# Shaping a minibinder for a bacterial DUF1264 protein

Our target is a bacterial protein containing a DUF1264 domain. The site we care about brings together a helical patch, a stretch of strand and some nearby loops.

Here is the target sequence: MNLYLDGFHFYADDMGRPVEAHHFCTHLTEELHQCTIFDSNTAEARLIGVEYIISERLFSGLADDEKRLWHSHHYETTSGLLVMPGIPESVETAAIRSLATTYGKTWHMWQVDRGDTLPLGIPQLMMGYTGDGQLDPALVTARDQRLGVSMEESRQARAAIPVPQPADGANSWESGQTSQLTIHTVPVRNRK

And here is our starting minibinder: NERELRALKKIRKAYKATLKALQELLEASKNSDGEIKDEIGEAIYKTMLTISRTNFRIRQLEQ

Computed backbone of the complex, before any changes:
Amino acid sequence: MNLYLDGFHFYADDMGRPVEAHHFCTHLTEELHQCTIFDSNTAEARLIGVEYIISERLFSGLADDEKRLWHSHHYETTSGLLVMPGIPESVETAAIRSLATTYGKTWHMWQVDRGDTLPLGIPQLMMGYTGDGQLDPALVTARDQRLGVSMEESRQARAAIPVPQPADGANSWESGQTSQLTIHTVPVRNRK
Amino acid sequence: NERELRALKKIRKAYKATLKALQELLEASKNSDGEIKDEIGEAIYKTMLTISRTNFRIRQLEQ
């Protein structure tokens, strides 16, 4: 059973490049989710990425270098930026409460904001927003109109959800430097 | 593995029936207090999670 969530990512090394991300997520365990990411919720949607979501307990046990690849969900959930259209508000609030203390690791394979007609290039690490003012509000307004939702109403509905601080090591871009993939040519081992 | 797989499939059927009943209860409770709707919403979400985990375990056993 997939849960549909809509939100926004940005490239880990370029906060000026937002991408609306339509997540279709399934629990593997109590503490591990997996999601496919598409550029829309229509039949013509392009598969643009993947995300794994883990609990704070699992995140806290990761090596420091691995933590740098992960982002927190604290702001996206409680701010109303992340929405689940098409389900009852009380079910959405329960799901969001569960996600608020989780961490995501996200790779986009198709950089659709480039306008290419093929999925060119290499996977890119994506991050999530952590504060008001980071994302252009016009993008939120357009998303809200299209999906029949409201970030502001969602924020109000979620006002009682606790807002713990993200654990150290997540959201590595906030320090001014983060990780992003590049290509390096290497010799092929065991070539026949 | 076969006894566990059959038991998991039986319990999954029961969870799906519970989910449907909870969804009907939430619809019937549209005009109730927000606290009541929140309790039903939480039960729906937890049931959905249980179905998801049960599905994953079933797939592991069918490999």

The target's helical patch runs from Ser90 to Ser98, with Pro88 in a loop just before it. Its strand residues Thr26 to Thr29 lead to an acidic loop residue, Glu30, and its N-terminus contributes Met1 and Leu3. The binder meets this surface mostly with its second helix.

The structures are computed rather than measured, so please take every effect on binding as a prediction drawn from them. Each swap is in the binder, and each mutant is built on and compared with the best design so far, the incumbent.

## 1. Leu49→Met and Asn55→Glu

We begin on helix 2, where Leu49 rests against the target's His27 and Asn55 has no lasting partner. Under these swaps, predicted binding to the target is better, and the mutant becomes the incumbent.

Met49 keeps the His27 contact, while Glu55 adds a hydrogen bond to the backbone of target Met1. That bond is a plausible source of the gain, though we can't separate the swaps.

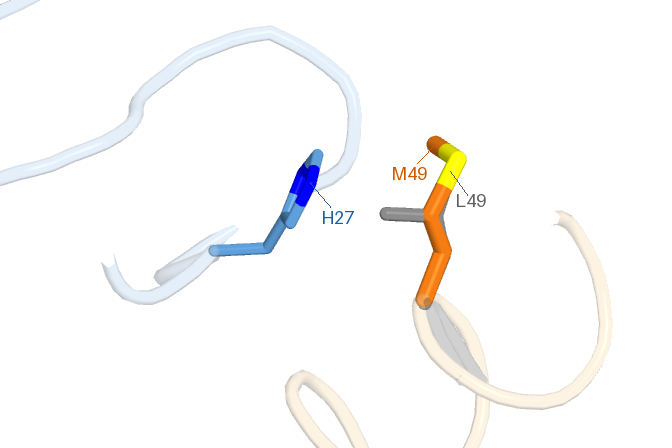
Leu49→Met beside target His27, with the old side chain in gray, the new one in orange and the target residue in blue. Dashes in these pictures mark polar contacts in a single prediction; the description keeps to bonds found in a majority of the models.

## 2. Tyr45→Leu and Phe56→Leu

Tyr45 lies against the target's Ala94, Ala95 and Ser98 and hydrogen-bonds to His27 and Ser98. Farther along helix 2, Phe56 covers target Leu28. This pair is worth a look, because it severely impairs predicted binding. We keep the incumbent.

The mutant can't be placed reliably on the target. Leucine is hydrophobic but offers neither a flat ring nor a hydroxyl, so greasiness alone probably falls short at one or both positions.

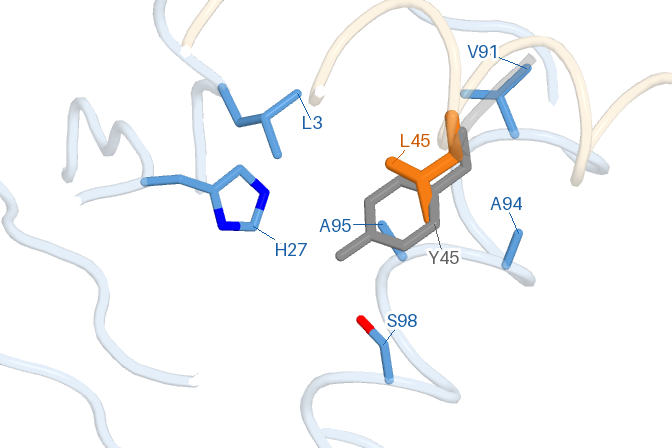
Tyr45→Leu among target Leu3, His27, Val91, Ala94, Ala95 and Ser98.

## 3. Glu39→Ala and Met49→Glu

On helix 2, Glu39 makes no consistent contact, and Met49 leans on target His27. With these swaps, the binder is expected to bind about as tightly, so the incumbent stays.

Ala39 remains unengaged, Glu49 still meets His27, and the binder's Leu19 picks up target Met1. Position 49 seems to tolerate a charge, perhaps because glutamate's carbon stem can do the packing.

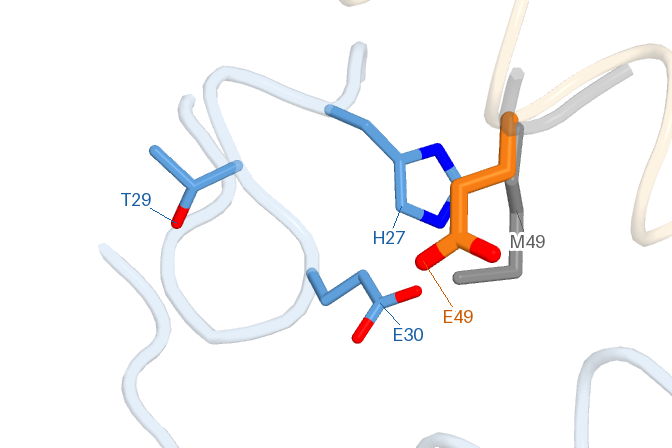
Met49→Glu with target His27, Thr29 and Glu30.

## 4. Tyr45→Ser and Met48→Val

Tyr45 links the target's helical patch to His27, and Met48, a turn along, touches target Met1. So here's the deal with this mutant: it is predicted to bind far worse, and we set it aside.

No dependable bound arrangement emerges. Both replacements are shorter, which likely leaves a hollow in the middle of the interface.

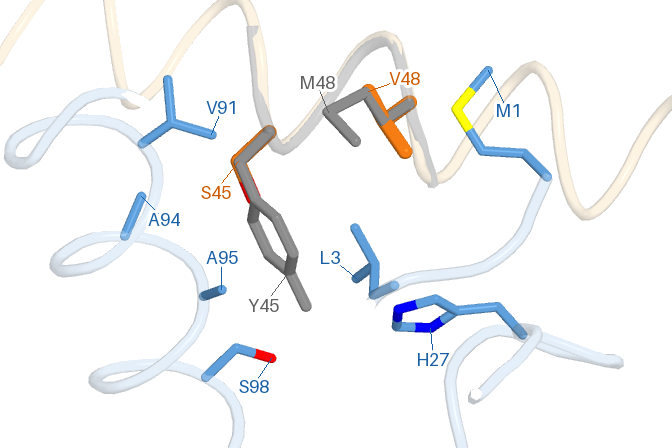
Tyr45→Ser and Met48→Val laid onto the incumbent's pose, with target residues including Met1, Leu3, His27 and Ser98.

## 5. Leu5→Lys and Ser29→Asn

Now to helix 1, where neither Leu5 nor Ser29 has a regular partner on the target. With these swaps, the modeled association seems to improve, and both are carried forward.

Lys5 and Asn29 don't engage the target either, so the contacts don't explain the gain. Lysine might suit an exposed helix surface better than leucine, but that is conjecture.

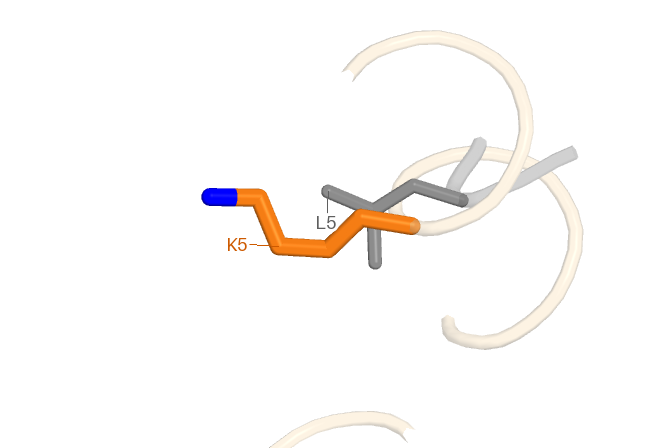
Leu5→Lys, with no target residue close enough to draw.

## 6. Gly41→Ser and Arg53→Asn

Back on helix 2, Gly41 just grazes the target's Ser90, Val91 and Ala94, while Arg53 stretches along target His27 through Glu30. Given these swaps, we would expect greatly diminished binding. The incumbent holds.

Ser41 hydrogen-bonds to Ser90 and presses against it and Val91. Asn53 trades arginine's broad packing for a hydrogen bond to the backbone of target Leu28, and the binder's Glu55 settles against target Met1. But the binder's Leu26 loses target Pro88, and its Lys37 loses a backbone hydrogen bond to target Ser90. Perhaps serine wedges that end away, or the lost packing at 53 is costly. New hydrogen bonds don't guarantee a better interface.

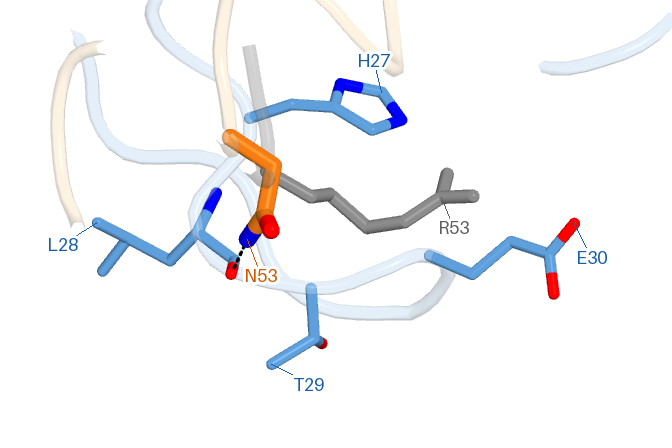
Arg53→Asn alongside target His27, Leu28, Thr29 and Glu30.

## 7. Leu26→Tyr and Glu55→Asp

Leu26 reaches from helix 1 to target Pro88, and Glu55 hydrogen-bonds to the backbone of target Met1. Under these swaps, computed binding is worse, and neither is kept.

Tyr26 still meets Pro88, but Asp55 only brushes Met1, and the binder's Arg53 slips off target Leu28. Aspartate has glutamate's charge on a shorter arm, so reach may be the problem, although the bulkier tyrosine could contribute.

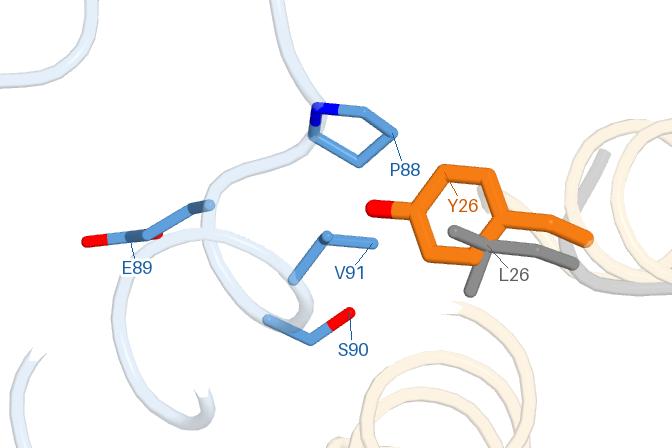
Leu26→Tyr near target Pro88, Glu89, Ser90 and Val91.

## 8. Arg53→Thr and Glu55→Phe

Arg53 lies along target His27 through Glu30, and Glu55 holds the backbone of target Met1. This mutant deserves a look, because it sharply weakens predicted binding. The incumbent stays.

We get no trustworthy complex to inspect. Phenylalanine's side chain can't replace glutamate's hydrogen bond, and threonine offers little packing surface, so either could loosen this end of the helix.

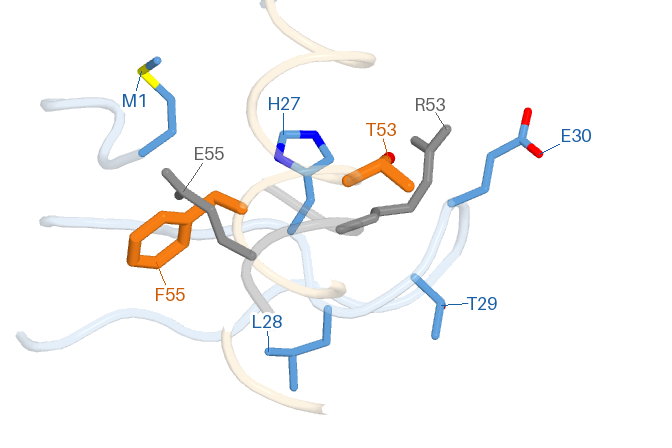
Arg53→Thr and Glu55→Phe laid onto the incumbent's pose, with target Met1 and His27 through Glu30.

## 9. Ile44→Trp and Arg53→Leu

Ile44, on helix 2, sits against target Val91, and Arg53 again spans target His27 through Glu30. With these swaps, the binder is expected to bind much less tightly, so we leave them behind.

Its position on the target becomes uncertain. Tryptophan may be too bulky beside Val91, or leucine may fit the strand poorly; this pair can't tell us which.

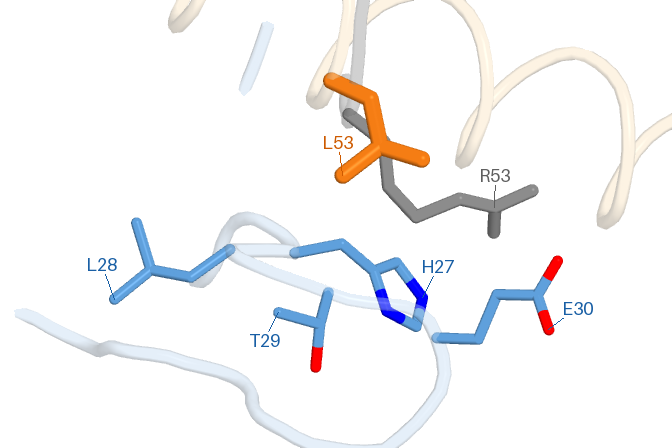
Arg53→Leu with target His27, Leu28, Thr29 and Glu30.

## 10. Ile44→Asn and Tyr45→Gln

Ile44 touches target Val91. Its neighbor Tyr45 contacts the target's Leu3, Ala94, Ala95 and Ser98, and both packs against and hydrogen-bonds to His27. Here's the deal this time: predicted binding is far worse, and the incumbent stands.

The mutant finds no convincing seat on the target. Polar amides are probably poor partners for a patch rich in valine and alanine, where they would shed water for little return.

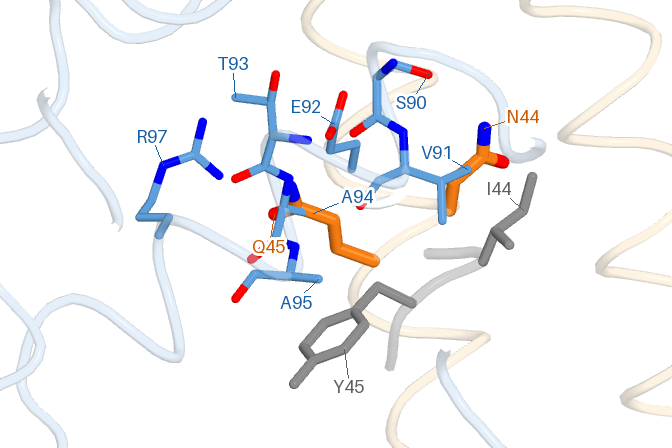
Ile44→Asn and Tyr45→Gln laid onto the incumbent's pose, with target residues including Val91, Ala94 and Ala95.

## 11. Leu19→Gln and Glu42→Leu

Leu19, on helix 1, makes glancing contact with target Met1, while Glu42, on helix 2, forms a salt bridge with target Arg97. With these swaps, the modeled association seems to deteriorate badly, and we keep neither.

The complex is too uncertain to read contacts from. Leucine can't form that salt bridge, and glutamine at 19 might also unsettle the binder's own packing.

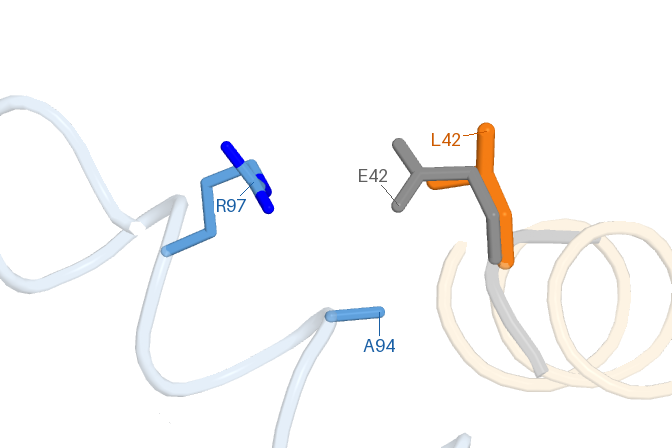
Glu42→Leu next to target Ala94 and Arg97.

## 12. Thr50→Lys and Arg53→Ile

Thr50, on helix 2, has no stable contact, while Arg53 runs along target His27 through Glu30. Given these swaps, we would expect greatly improved binding, and this mutant takes over as the incumbent.

Lys50 forms a salt bridge with target Glu30, and Ile53 nestles against His27, Thr29 and Glu30. The binder's Met49 now reaches Glu30 too. Its Ser52 gives up a hydrogen bond to the backbone of target His27 and bonds instead to target Thr26 and the Met1 backbone.

A reasonable reading is that lysine complements the acidic loop while isoleucine supplies compact packing. Asparagine, threonine and leucine at 53 all appear in much poorer mutants, but each comes with another swap, so we can't conclude that isoleucine is uniquely suited.

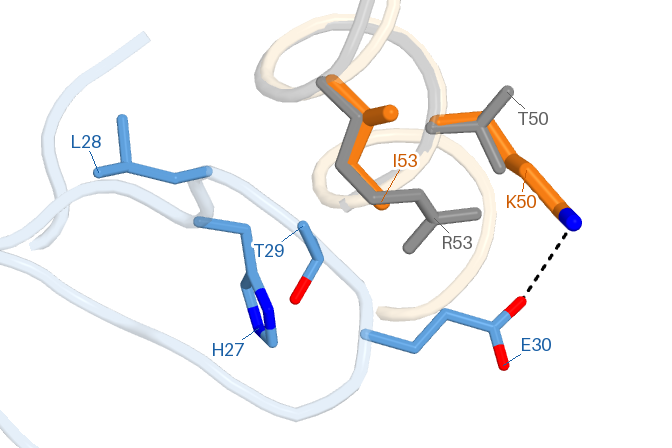
Thr50→Lys and Arg53→Ile with target His27, Leu28, Thr29 and Glu30.

## 13. Leu26→Val and Lys37→Gln

Leu26 rests on target Pro88, and Lys37, early in helix 2, makes a backbone hydrogen bond with target Ser90. Under these swaps, predicted binding is worse, so the incumbent remains.

Val26 and Gln37 keep those same interactions, leaving the decline unexplained by contacts. Valine's weaker preference for helices, or the lost charge, might play a part.

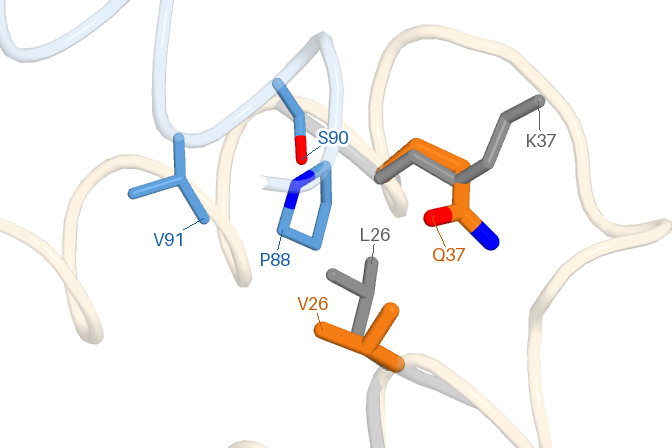
Leu26→Val and Lys37→Gln near target Pro88, Ser90 and Val91.

## 14. Tyr45→Glu and Met49→Ser

Tyr45 fits against the target's Leu3, Ala94, Ala95 and Ser98, with hydrogen bonds to His27 and Ser98. Met49 touches target His27 and Glu30. These swaps merit a look, because they greatly impair computed binding. Neither goes forward.

No reliable binding mode appears. Glutamate likely puts a charge on a largely nonpolar surface, and serine may be too short to replace methionine's packing.

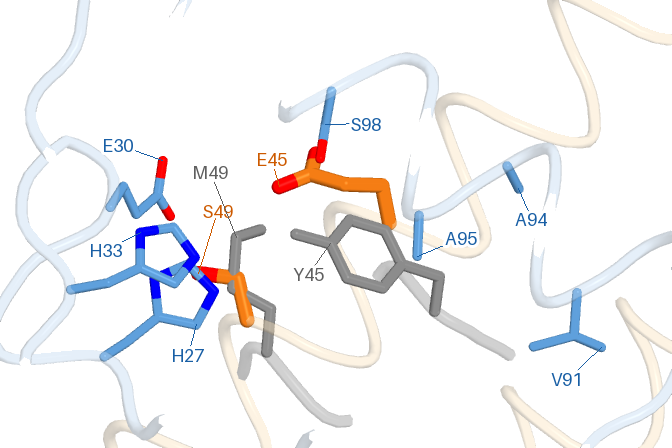
Tyr45→Glu and Met49→Ser among target residues including His27, Glu30, Ala94, Ala95 and Ser98.

## 15. Ile44→Val and Ile51→Thr

On helix 2, Ile44 contacts target Val91 and Ile51 contacts target Met1. With these swaps, the binder is expected to bind far less tightly, and we stay with the incumbent.

The changes look modest, yet the binder no longer has a well-defined placement. Both side chains shrink and one turns polar, suggesting that close hydrophobic packing matters at one or both positions.

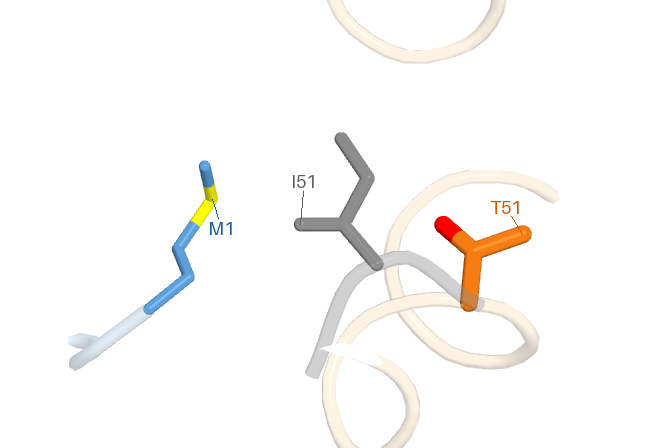
Ile51→Thr laid onto the incumbent's pose, beside target Met1.

## 16. Lys37→Arg and Glu42→Pro

Lys37 has its backbone hydrogen bond with target Ser90, while Glu42 touches target Ala94 and pairs with Arg97. So here's the deal with this pair: the mutant is predicted to bind worse, and the incumbent is unchanged.

Arg37 only skims Ser90, and Pro42 keeps the Ala94 contact without the salt bridge. The lost polar interactions could account for this, as could proline's tendency to distort a helix.

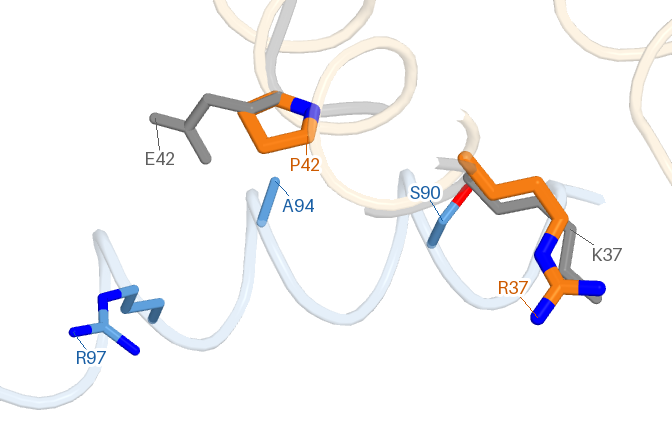
Lys37→Arg and Glu42→Pro with target Ser90, Ala94 and Arg97.

## What this target wants

The best design overall is mutant 12, predicted to bind far better than the start, with a confidently modeled interface. It carries Leu49→Met and Asn55→Glu, Leu5→Lys and Ser29→Asn, and Thr50→Lys and Arg53→Ile.

Here is its sequence: NEREKRALKKIRKAYKATLKALQELLEANKNSDGEIKDEIGEAIYKTMMKISITEFRIRQLEQ

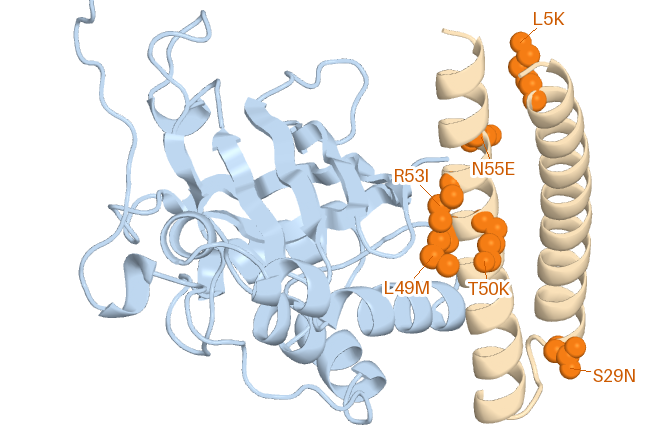
The whole final complex, with the target in pale blue, the binder in pale orange and side chains that differ from the start as orange spheres.

Because the swaps come in pairs, our lessons about single positions are inferences. The predictions favor a closely fitted, mostly hydrophobic center on the binder's second helix: Ile44 against target Val91, Met48 and Ile51 at the target's N-terminus, and Tyr45 offering both a ring and a hydroxyl between the target's helical patch and His27. Every mutant lacking that tyrosine is predicted to bind far worse. The binder's Met49, Ile53 and Phe56 extend the packing along target His27 through Glu30, with some latitude at 49, while its Leu26 covers target Pro88.

Around that center, the predictions favor polar groups with suitable charge and reach: an acid at binder position 42 for target Arg97, a base at 50 for target Glu30, Lys37 by target Ser90, and Ser52 and Glu55 for the backbone of target Met1. They argue against shrinking the central side chains or making them more polar, adding bulk at binder positions 41 or 44, shortening the acid at 55, and putting proline into the binding helix.